The surface our binder covers has a helix along one side, carrying acidic and basic side chains around a methionine. Beside it lies a strand bearing an arginine, which leads into a loop of small, mostly nonpolar residues. This patch belongs to uncharacterized protein R00369 from Rhizobium meliloti, and the binder is an antibody Fv.

Here is the target sequence: MLYAVLCYNDESVTSAWSKEEDERVMRDLSAVQRKYVEAGKLGPVARLVPTTAAATLRHSAGETIVMDGPFAETKEQLLGFYLIDCASLDEALDFARDLSNANPSTGSYEVRPLALYKPGELPS

And here is the starting design: VH: QVQLQQSGPRLVRPSQTLSLTCAISGDSIDIFGYSWNWIRQSPSRGLEWLGYTYVFGGVENDYAVSVKSRITVNPDTSRNQFTLQLNSVTPEDTALYYCARLDYYPSFDYWGQGTLVTVSS VL: QSALTQPASVSGSPGQSITISCTGTSSDTTLIALVSWYQQHPDKAPKVLLYYANKRASGVSSRFSGSKSGNTASLTISGLQAEDQADYHCSSLLRPLVQVFGGGTKLTVL

The two are predicted to dock like this:
């Protein structure tokens, strides 16, 4: 089963890391991800830019409007996602746990199975 | 601390291949979220991004349209380095060549010392 | 070819503030929100000053600041000093991992 692992954290906390802390977290995350790549379980991965570069289109009262920023102010913001091929939800949660252990700050990982997956092809 | 050290010839004849090497110390080439880039600089074109290698789970490359038919960027994970090969060079390829790391912000946070390459007979 | 346009040169006197612009050639303001700025002294590699248009890189003086408005990012140097005389470059993301540079701006301190 394919699962999405949606990674959330407080951008104000992660942006305050020293360069050394940031580099250490990136190395620890790479080790987790490499384990699952080598097992043939890690699919697409995306890292988003911060919400300062976001725009939101919203329907309101029969009109569409475009606002700067994310769809709502939240305590944690979506940072990125993984798609992972796991035999069970428990296995997908083990991956999320490994990601959480590699990142010492607070954060949330929402795990949901995919109902439809069509990978598409983007121009190079 | 991450350091990028460049090496390679400074004089190349027209129609030959320009080859440069960038050695990485202080971190590994295969860290998720970091790509390894070649950038060149000339008085007429300023800074010009040429291409990257991204090493994680496999190798991903992309190149600037202006050089895409002639360029290859190759990682060597065992030596923790990456190379630029630019085929069929002309005097227009005379430039100061840099390697640089792109972080996930994004920004080019570490640069090599630069290699001035002259293409002439 | 460049999606980013900078003035070729600017000048200022010590103690003044100066501003260098970086303007997108597209109406898409996403390019400007992700601008990074680099300082380059003669015979040296560029050094990152700012990213995300206005965030200072580690160890960069608070005299350097950034802003954006519409399709233009701006680098401001306050309290201009002789050692600020350098080339300044803007860069941004065209697509994942693919960057573009502005033409560069030569700052002369009078």
């Amino acid at each position: 089963m394919l699962y999405a692992v949606l990674c959330y954290n407080d951008e104000s906390v992660t942006s305050a890391w020293s360069k050394e802390e940031d580099e250490r977290v990136m190395r620890d995350l790479s080790a987790v991800q490499r384990k699952y790549v080598e097992a043939g379980k890690l699919g697409p991965v995306a890292r988003l830019v911060p919400t300062t570069a976001a725009a939101t289109l919203r329907h309101s009262a029969g009109e569409t409007i475009v606002m700067d920023g994310p769809f709502a102010e939240t305590k944690e913001q979506l940072l990125g996602f993984y798609l992972i091929d796991c035999a069970s939800l428990d296995e997908a949660l083990d991956f999320a746990r490994d990601l959480s252990n590699a990142n010492p700050s607070t954060g949330s990982y929402e795990v949901r199975p995919l109902a439809l997956y069509k990978p598409g092809e983007l121009p190079s | 601390q991450v350091q990028l050290q460049q090496s390679g010839p400074r004089l190349v004849r027209p129609s030959q291949t320009l080859s440069l090497t960038c050695a990485i110390s202080g971190d590994s080439i295969d860290i998720f979220g970091y790509s390894w880039n070649w950038i060149r600089q000339s008085p007429s074109r300023g800074l010009e991004w040429l291409g990257y290698t991204y090493v994680f789970g496999g190798v991903e490359n992309d190149y600037a349209v202006s050089v895409k038919s002639r360029i290859t960027v190759n990682p060597d994970t065992s030596r923790n380095q990456f190379t630029l090969q630019l085929n069929s060079v002309t005097p227009e390829d005379t430039a100061l060549y840099y390697c640089a790391r792109l972080d996930y912000y994004p920004s080019f946070d570490y640069w090599g010392q630069g290699t001035l390459v002259t293409v002439s007979s | 070819q460049s999606a980013l346009t900078q003035p070729a040169s600017v000048s200022g006197s010590p103690g003044q503030s100066i501003t260098i612009s970086c303007t997108g050639t597209s109406s898409d303001t996403t390019l400007i929100a992700l601008v990074s700025w680099y300082q380059q002294h003669p015979d040296k590699a560029p050094k990152v000053l700012l990213y995300y248009a206005n965030k200072r890189a580690s160890g960069v003086s608070s005299r350097f600041s950034g802003s954006k408005s519409g399709n233009t990012a701006s680098l401001t140097i306050s309290g201009l000093q002789a050692e600020d005389q350098a080339d300044y470059h803007c860069s941004s993301l065209l697509r994942p991992l693919v960057q573009v540079f502005g033409g560069g701006t030569k700052l002369t301190v009078l």

Numbering runs sequentially along each chain, with no antibody scheme. Binder residues carry VH or VL, and all others are the target's. Every structure and every change in binding we discuss is a computer prediction, with nothing measured.

At the start, VH covers the helix. VH I31, VH Y34 and VH Y104 gather around M26, while salt bridges join VH D27 to R27, VH D30 to R34, VH R101 to E23 and VH D109 to K19. VL rests on the loop, at V49, P50 and A53.

We begin with VL A33Y, and predicted affinity is about the same. The alanine, in CDR-L1, sits against A53. Tyrosine keeps that contact and reaches D68 with a hydrogen bond, but neighbouring VL L34 loses touch with A53. There seems to be room for a ring here, though no net reward for it, so we keep the starting design.

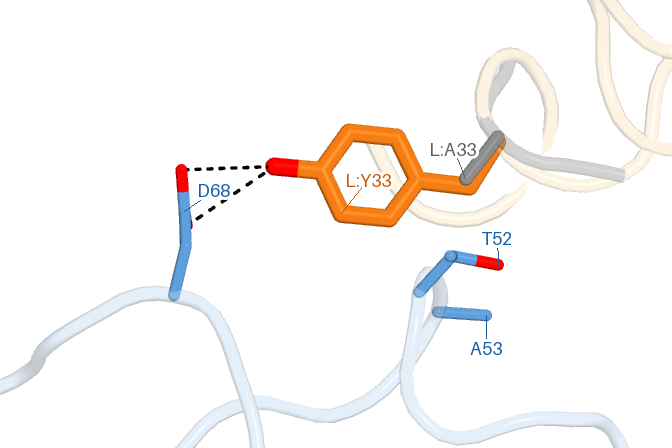
VL A33Y is shown with target T52, A53 and D68, the old side chain in gray, the new one in orange and the target's residues in blue. The close-ups each come from a single predicted structure, whose polar contacts are dashed; the text goes by what most predictions agree on, which may be fewer bonds.

Pair VH I31D with VL A33V, and we get a poorer predicted binder. The isoleucine, in CDR-H1, lies across M26, R27 and S30, whereas aspartate finds no lasting partner. The valine meets T52 instead of A53, the binder shifts on the target, and VH D27 loses its salt bridge to R27. Putting a charge where a nonpolar side chain covered methionine is a plausible cause, but we cannot separate the two edits. Both are dropped.

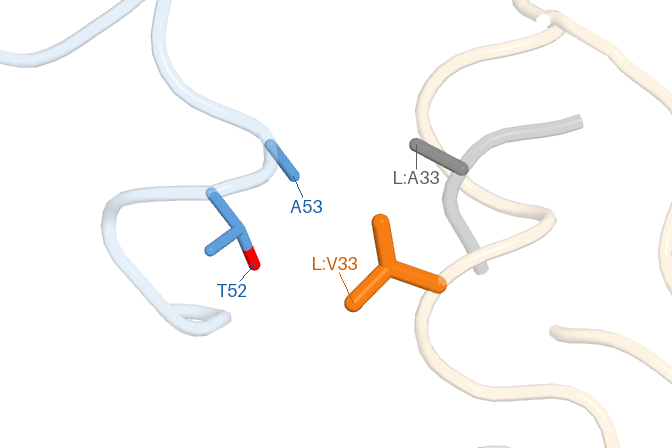
VL A33V is shown beside target T52 and A53.

With VH Y105H, in CDR-H3, predicted affinity is higher. The tyrosine only grazes D22, and the histidine only grazes V49, so the contacts offer little explanation. Perhaps the large tyrosine ring fits awkwardly at this spot. This variant becomes the best design so far.

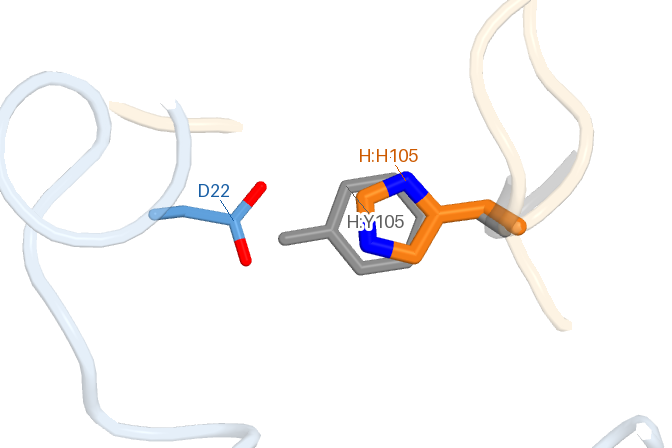
VH Y105H is shown with target D22.

Building on it, VH H105R together with VL N54S leaves predicted affinity essentially unchanged. Arginine gives up the faint contact with V49 and comes near K19, another positive charge. VL position 54, in CDR-L2, stays off the target as either asparagine or serine. Elsewhere, VH E60 and VH D62 pick up the target's terminal S124, which might offset some repulsion. Neither edit is kept.

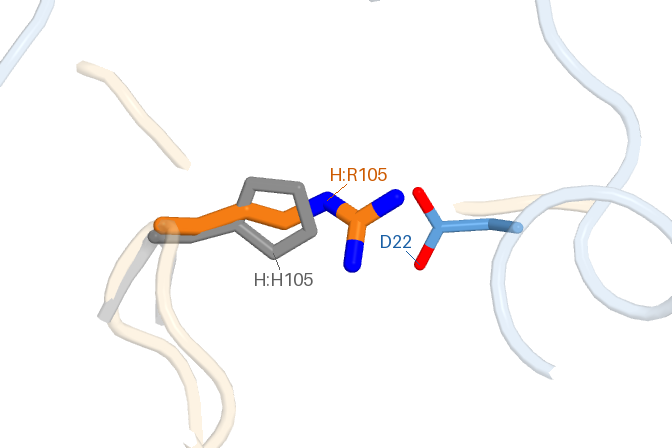
VH H105R appears alongside target D22.

VL R95T, in CDR-L3, makes a poorer predicted binder. Both side chains merely brush S124, so the edited position tells us little. Farther away, VH F32 and VH F56 lose their packing against S30 and VL A33 leaves A53, although other contacts form. The cost may be indirect, through how the loops settle, and the arginine stays.

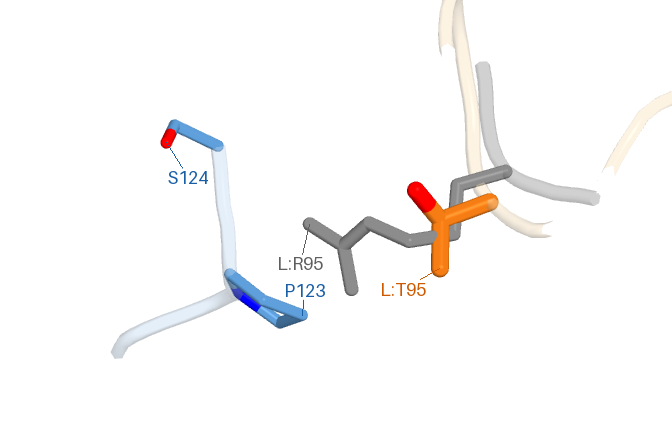
VL R95T is drawn with target P123 and S124.

Now take VL Y52K with VL R95M: predicted affinity is far lower. In CDR-L2, lysine still lies against P50, as the tyrosine does, while the methionine loses the arginine's faint contact with S124. VH I31 also comes off S30, and VL A33 off A53. An aromatic ring gives proline a broad, flat face that a flexible, charged lysine cannot supply, which may be part of the damage. But we have just seen that replacing VL R95 can hurt by itself. We discard both edits.

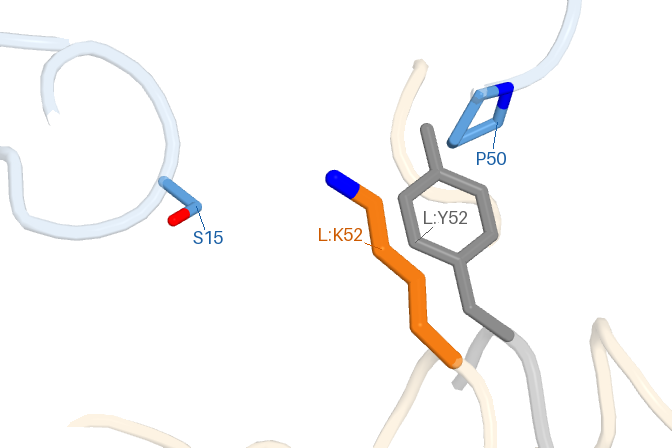
VL Y52K is shown near target S15 and P50.

For VL K55I, the prediction is neither better nor poorer. This CDR-L2 position makes no stable contact with the target before or after. VH F32 gains packing against M26 and VH Y110 against E23, with no evident benefit. The best design so far still carries only VH Y105H.

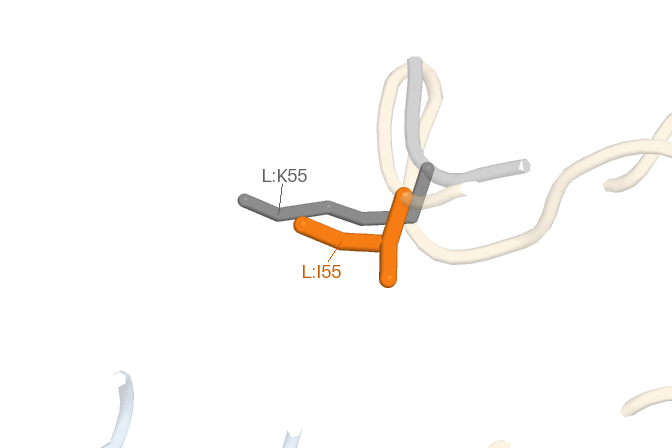
VL K55I is shown with no target residue close enough to draw.

Combining VL Y52F and VL R95Q gives slightly lower predicted affinity. Phenylalanine keeps a ring against P50, glutamine no longer reaches S124, and VH F56 slips off S30. The loss is much milder than with lysine at VL position 52, which fits a preference for an aromatic side chain. The accompanying edit differs too, however, so this remains an inference. Neither edit goes forward.

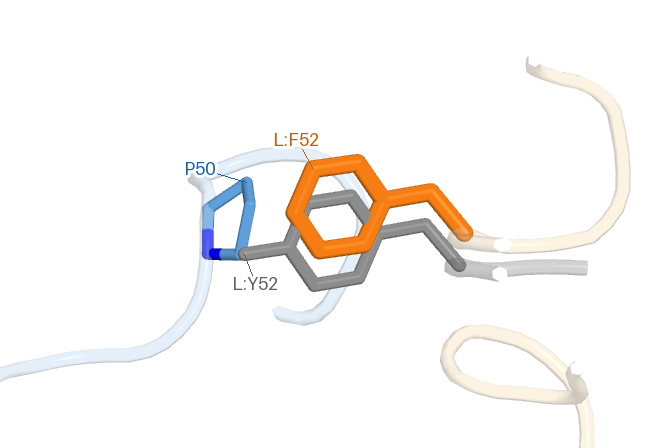
VL Y52F is drawn next to target P50.

VL T30S, in CDR-L1, yields an equally good predicted binder, more or less. Threonine skims A53, and the smaller serine settles more closely against it. Elsewhere, VH N61 gains a backbone hydrogen bond with S124 and VH F56 loses S30. These small exchanges appear to balance, and we keep the threonine.

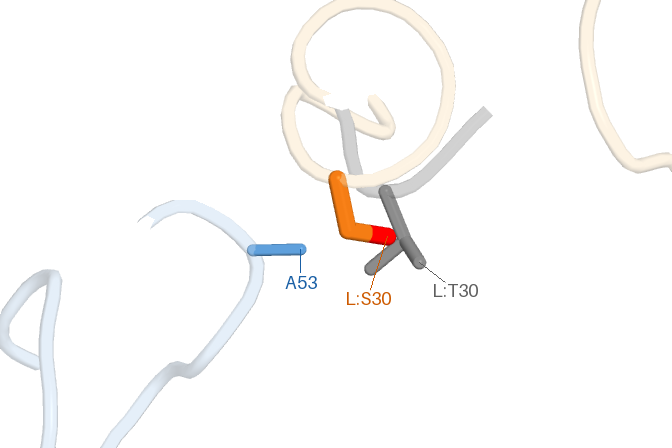
VL T30S appears with target A53.

Back in CDR-H3, VH Y104M lowers predicted affinity. Consider how much the tyrosine does: it hydrogen bonds to D22 and nestles against D22, M26 and R47, spanning helix and strand. Methionine holds on to R47 alone. VH Y34 picks up a hydrogen bond to D22, but that apparently cannot replace a rigid ring with a polar tip. The tyrosine stays.

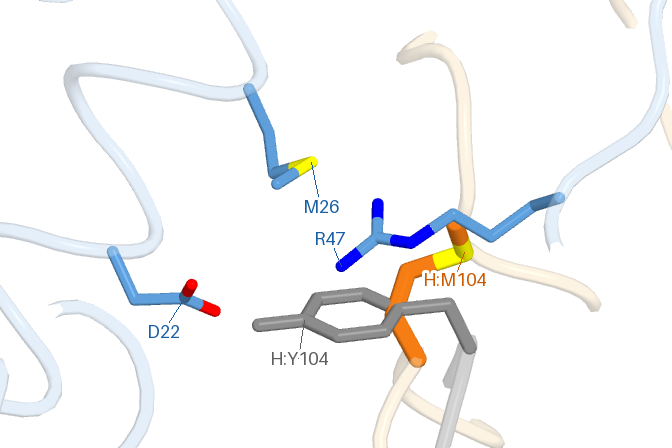
VH Y104M is shown among target D22, M26 and R47.

The variant carrying VL Q99W is a poorer predicted binder. Neither glutamine nor tryptophan at this CDR-L3 position engages the target. Across the interface, VH I31 loses S30 and VH F32 gains M26, which hardly accounts for the result. The bulky ring may disturb the antibody's own packing, and we leave it behind.

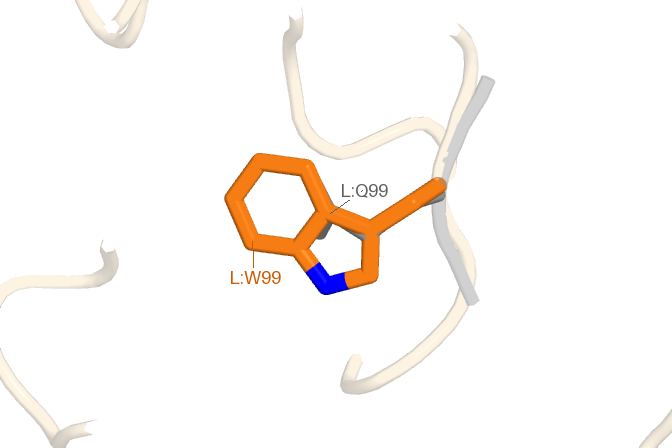
VL Q99W is drawn without target residues, as none lies near enough.

With VH Y104R, predicted affinity is lower. Arginine keeps the tyrosine's packing against D22, M26 and R47, and trades the hydrogen bond to D22 for a salt bridge. It even adds contact with W17 and a hydrogen bond to the backbone of T14. So a richer set of contacts need not mean a better design. A flexible, positive side chain beside the positive R47 may cost more than it gains, and as with methionine, the ring is gone and VH I31 loses S30. We retain tyrosine.

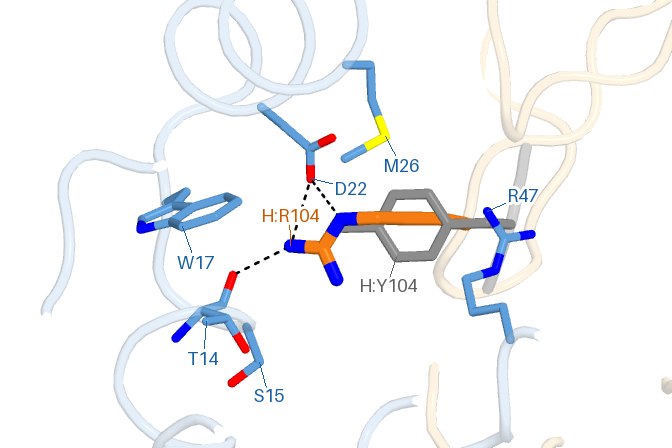
VH Y104R is shown with target T14, S15, W17, D22, M26 and R47.

In CDR-H1, VH D30Y makes a slightly better predicted binder. Aspartate holds R34 through a salt bridge and a backbone hydrogen bond. Tyrosine instead lies against R34, and the backbone hydrogen bond moves to S30, while VH F32 and VH F56 lose their packing on that serine. An exposed salt bridge competes with water, so a ring along the arginine may be worth a little more. This edit joins VH Y105H in the best design so far.

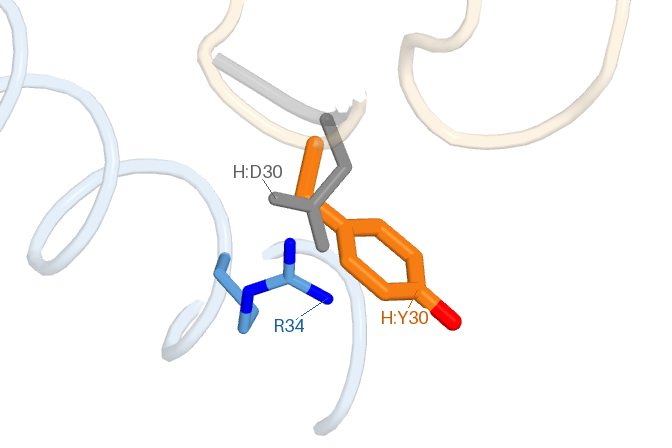
VH D30Y is drawn beside target R34.

Add VH V59W and VL K55I together, and predicted affinity is slightly higher. Neither position, in CDR-H2 and CDR-L2 respectively, has a consistent target contact before or after. VH F32 regains its packing on S30, while VH Y30 and VH I31 lose their contacts there and VL S58 leaves K19. None of this clearly explains the gain. VL K55I alone made no difference on an earlier background, which hints at the tryptophan or the combination without settling it. Both edits are carried forward.

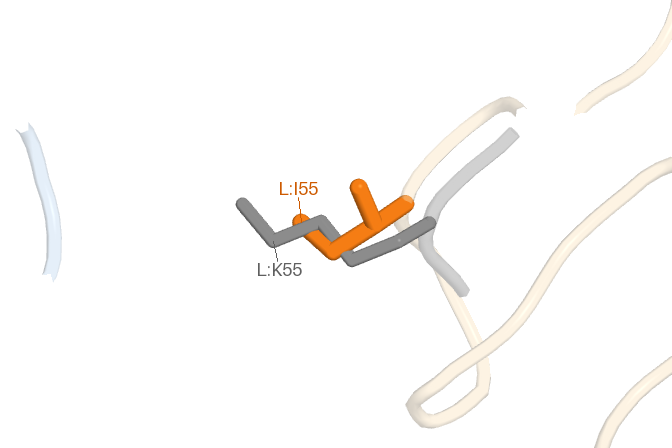
VL K55I appears on its own, with no target residue within drawing range.

VH P106D, in CDR-H3, nudges predicted affinity a little higher. Proline has no regular partner on the target, whereas aspartate forms a salt bridge with R47. Nearby VH Y104 also gains a backbone hydrogen bond to that arginine. The complementary charge probably helps, and removing proline may let the loop adjust as well. This is now the best design so far.

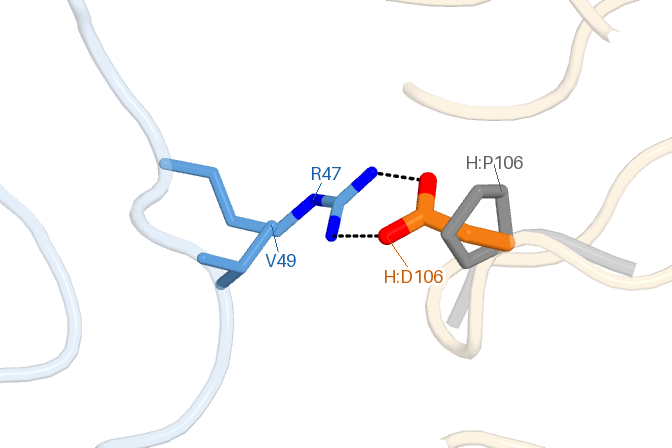
VH P106D is shown with target R47 and V49.

With VH F32H, in CDR-H1, predicted affinity stays about level. Histidine preserves the phenylalanine's backbone hydrogen bond to S30 and its packing against S30, Q33 and R34, and adds a hydrogen bond to Q33. Either ring seems to fit this polar stretch, and the new bond may only repay the cost of taking histidine out of water. We keep phenylalanine.

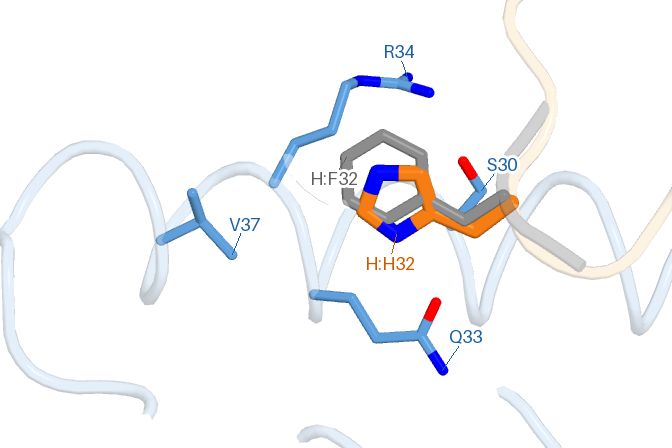
VH F32H is drawn with target S30, Q33, R34 and V37.

The best design overall therefore carries VH D30Y, VH V59W, VH Y105H, VH P106D and VL K55I. It is a far better predicted binder than the starting design, and its interface is modelled with confidence.

Here is its sequence: VH: QVQLQQSGPRLVRPSQTLSLTCAISGDSIYIFGYSWNWIRQSPSRGLEWLGYTYVFGGWENDYAVSVKSRITVNPDTSRNQFTLQLNSVTPEDTALYYCARLDYHDSFDYWGQGTLVTVSS VL: QSALTQPASVSGSPGQSITISCTGTSSDTTLIALVSWYQQHPDKAPKVLLYYANIRASGVSSRFSGSKSGNTASLTISGLQAEDQADYHCSSLLRPLVQVFGGGTKLTVL

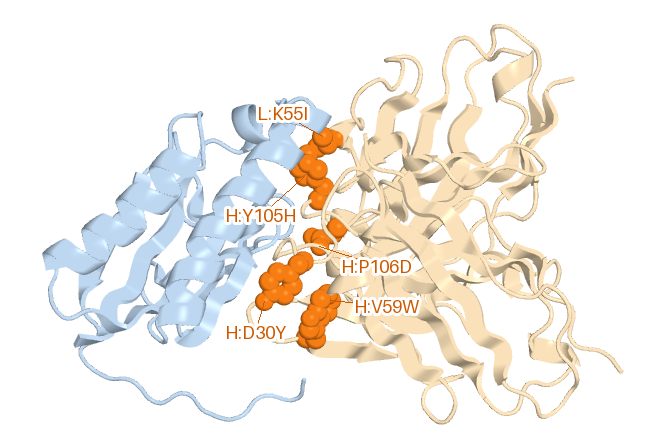
The whole final complex has the target in pale blue and the binder in pale orange, with orange spheres marking side chains that differ from the start.

So what does this target want? The predictions favor nonpolar cover for M26, supplied by VH I31, VH Y34 and VH Y104, with tyrosine preferred over methionine or arginine at VH position 104. Around that patch they favor complementary charges: VH D27 for R27, VH D103 and VH D109 for K19, VH R101 for E23, and VH D106 for R47. At VH position 105, histidine does better than tyrosine, and in the final model it hydrogen bonds to D22.

Farther along the helix, the predictions favor rings. Tyrosine at VH position 30 slightly outdoes aspartate against R34, and either phenylalanine or histidine serves at VH position 32, while VH F56 covers Q33, L42 and V45. On the target's loop, VL A33 and VL L34 provide nonpolar packing, and an aromatic at VL position 52 appears to suit P50.

They argue against a charge at VH position 31 or VL position 52, though both warnings come from paired edits. They also discourage replacing VL R95 or putting tryptophan at VL position 99: even a residue that makes little or no contact with the target can matter to predicted affinity.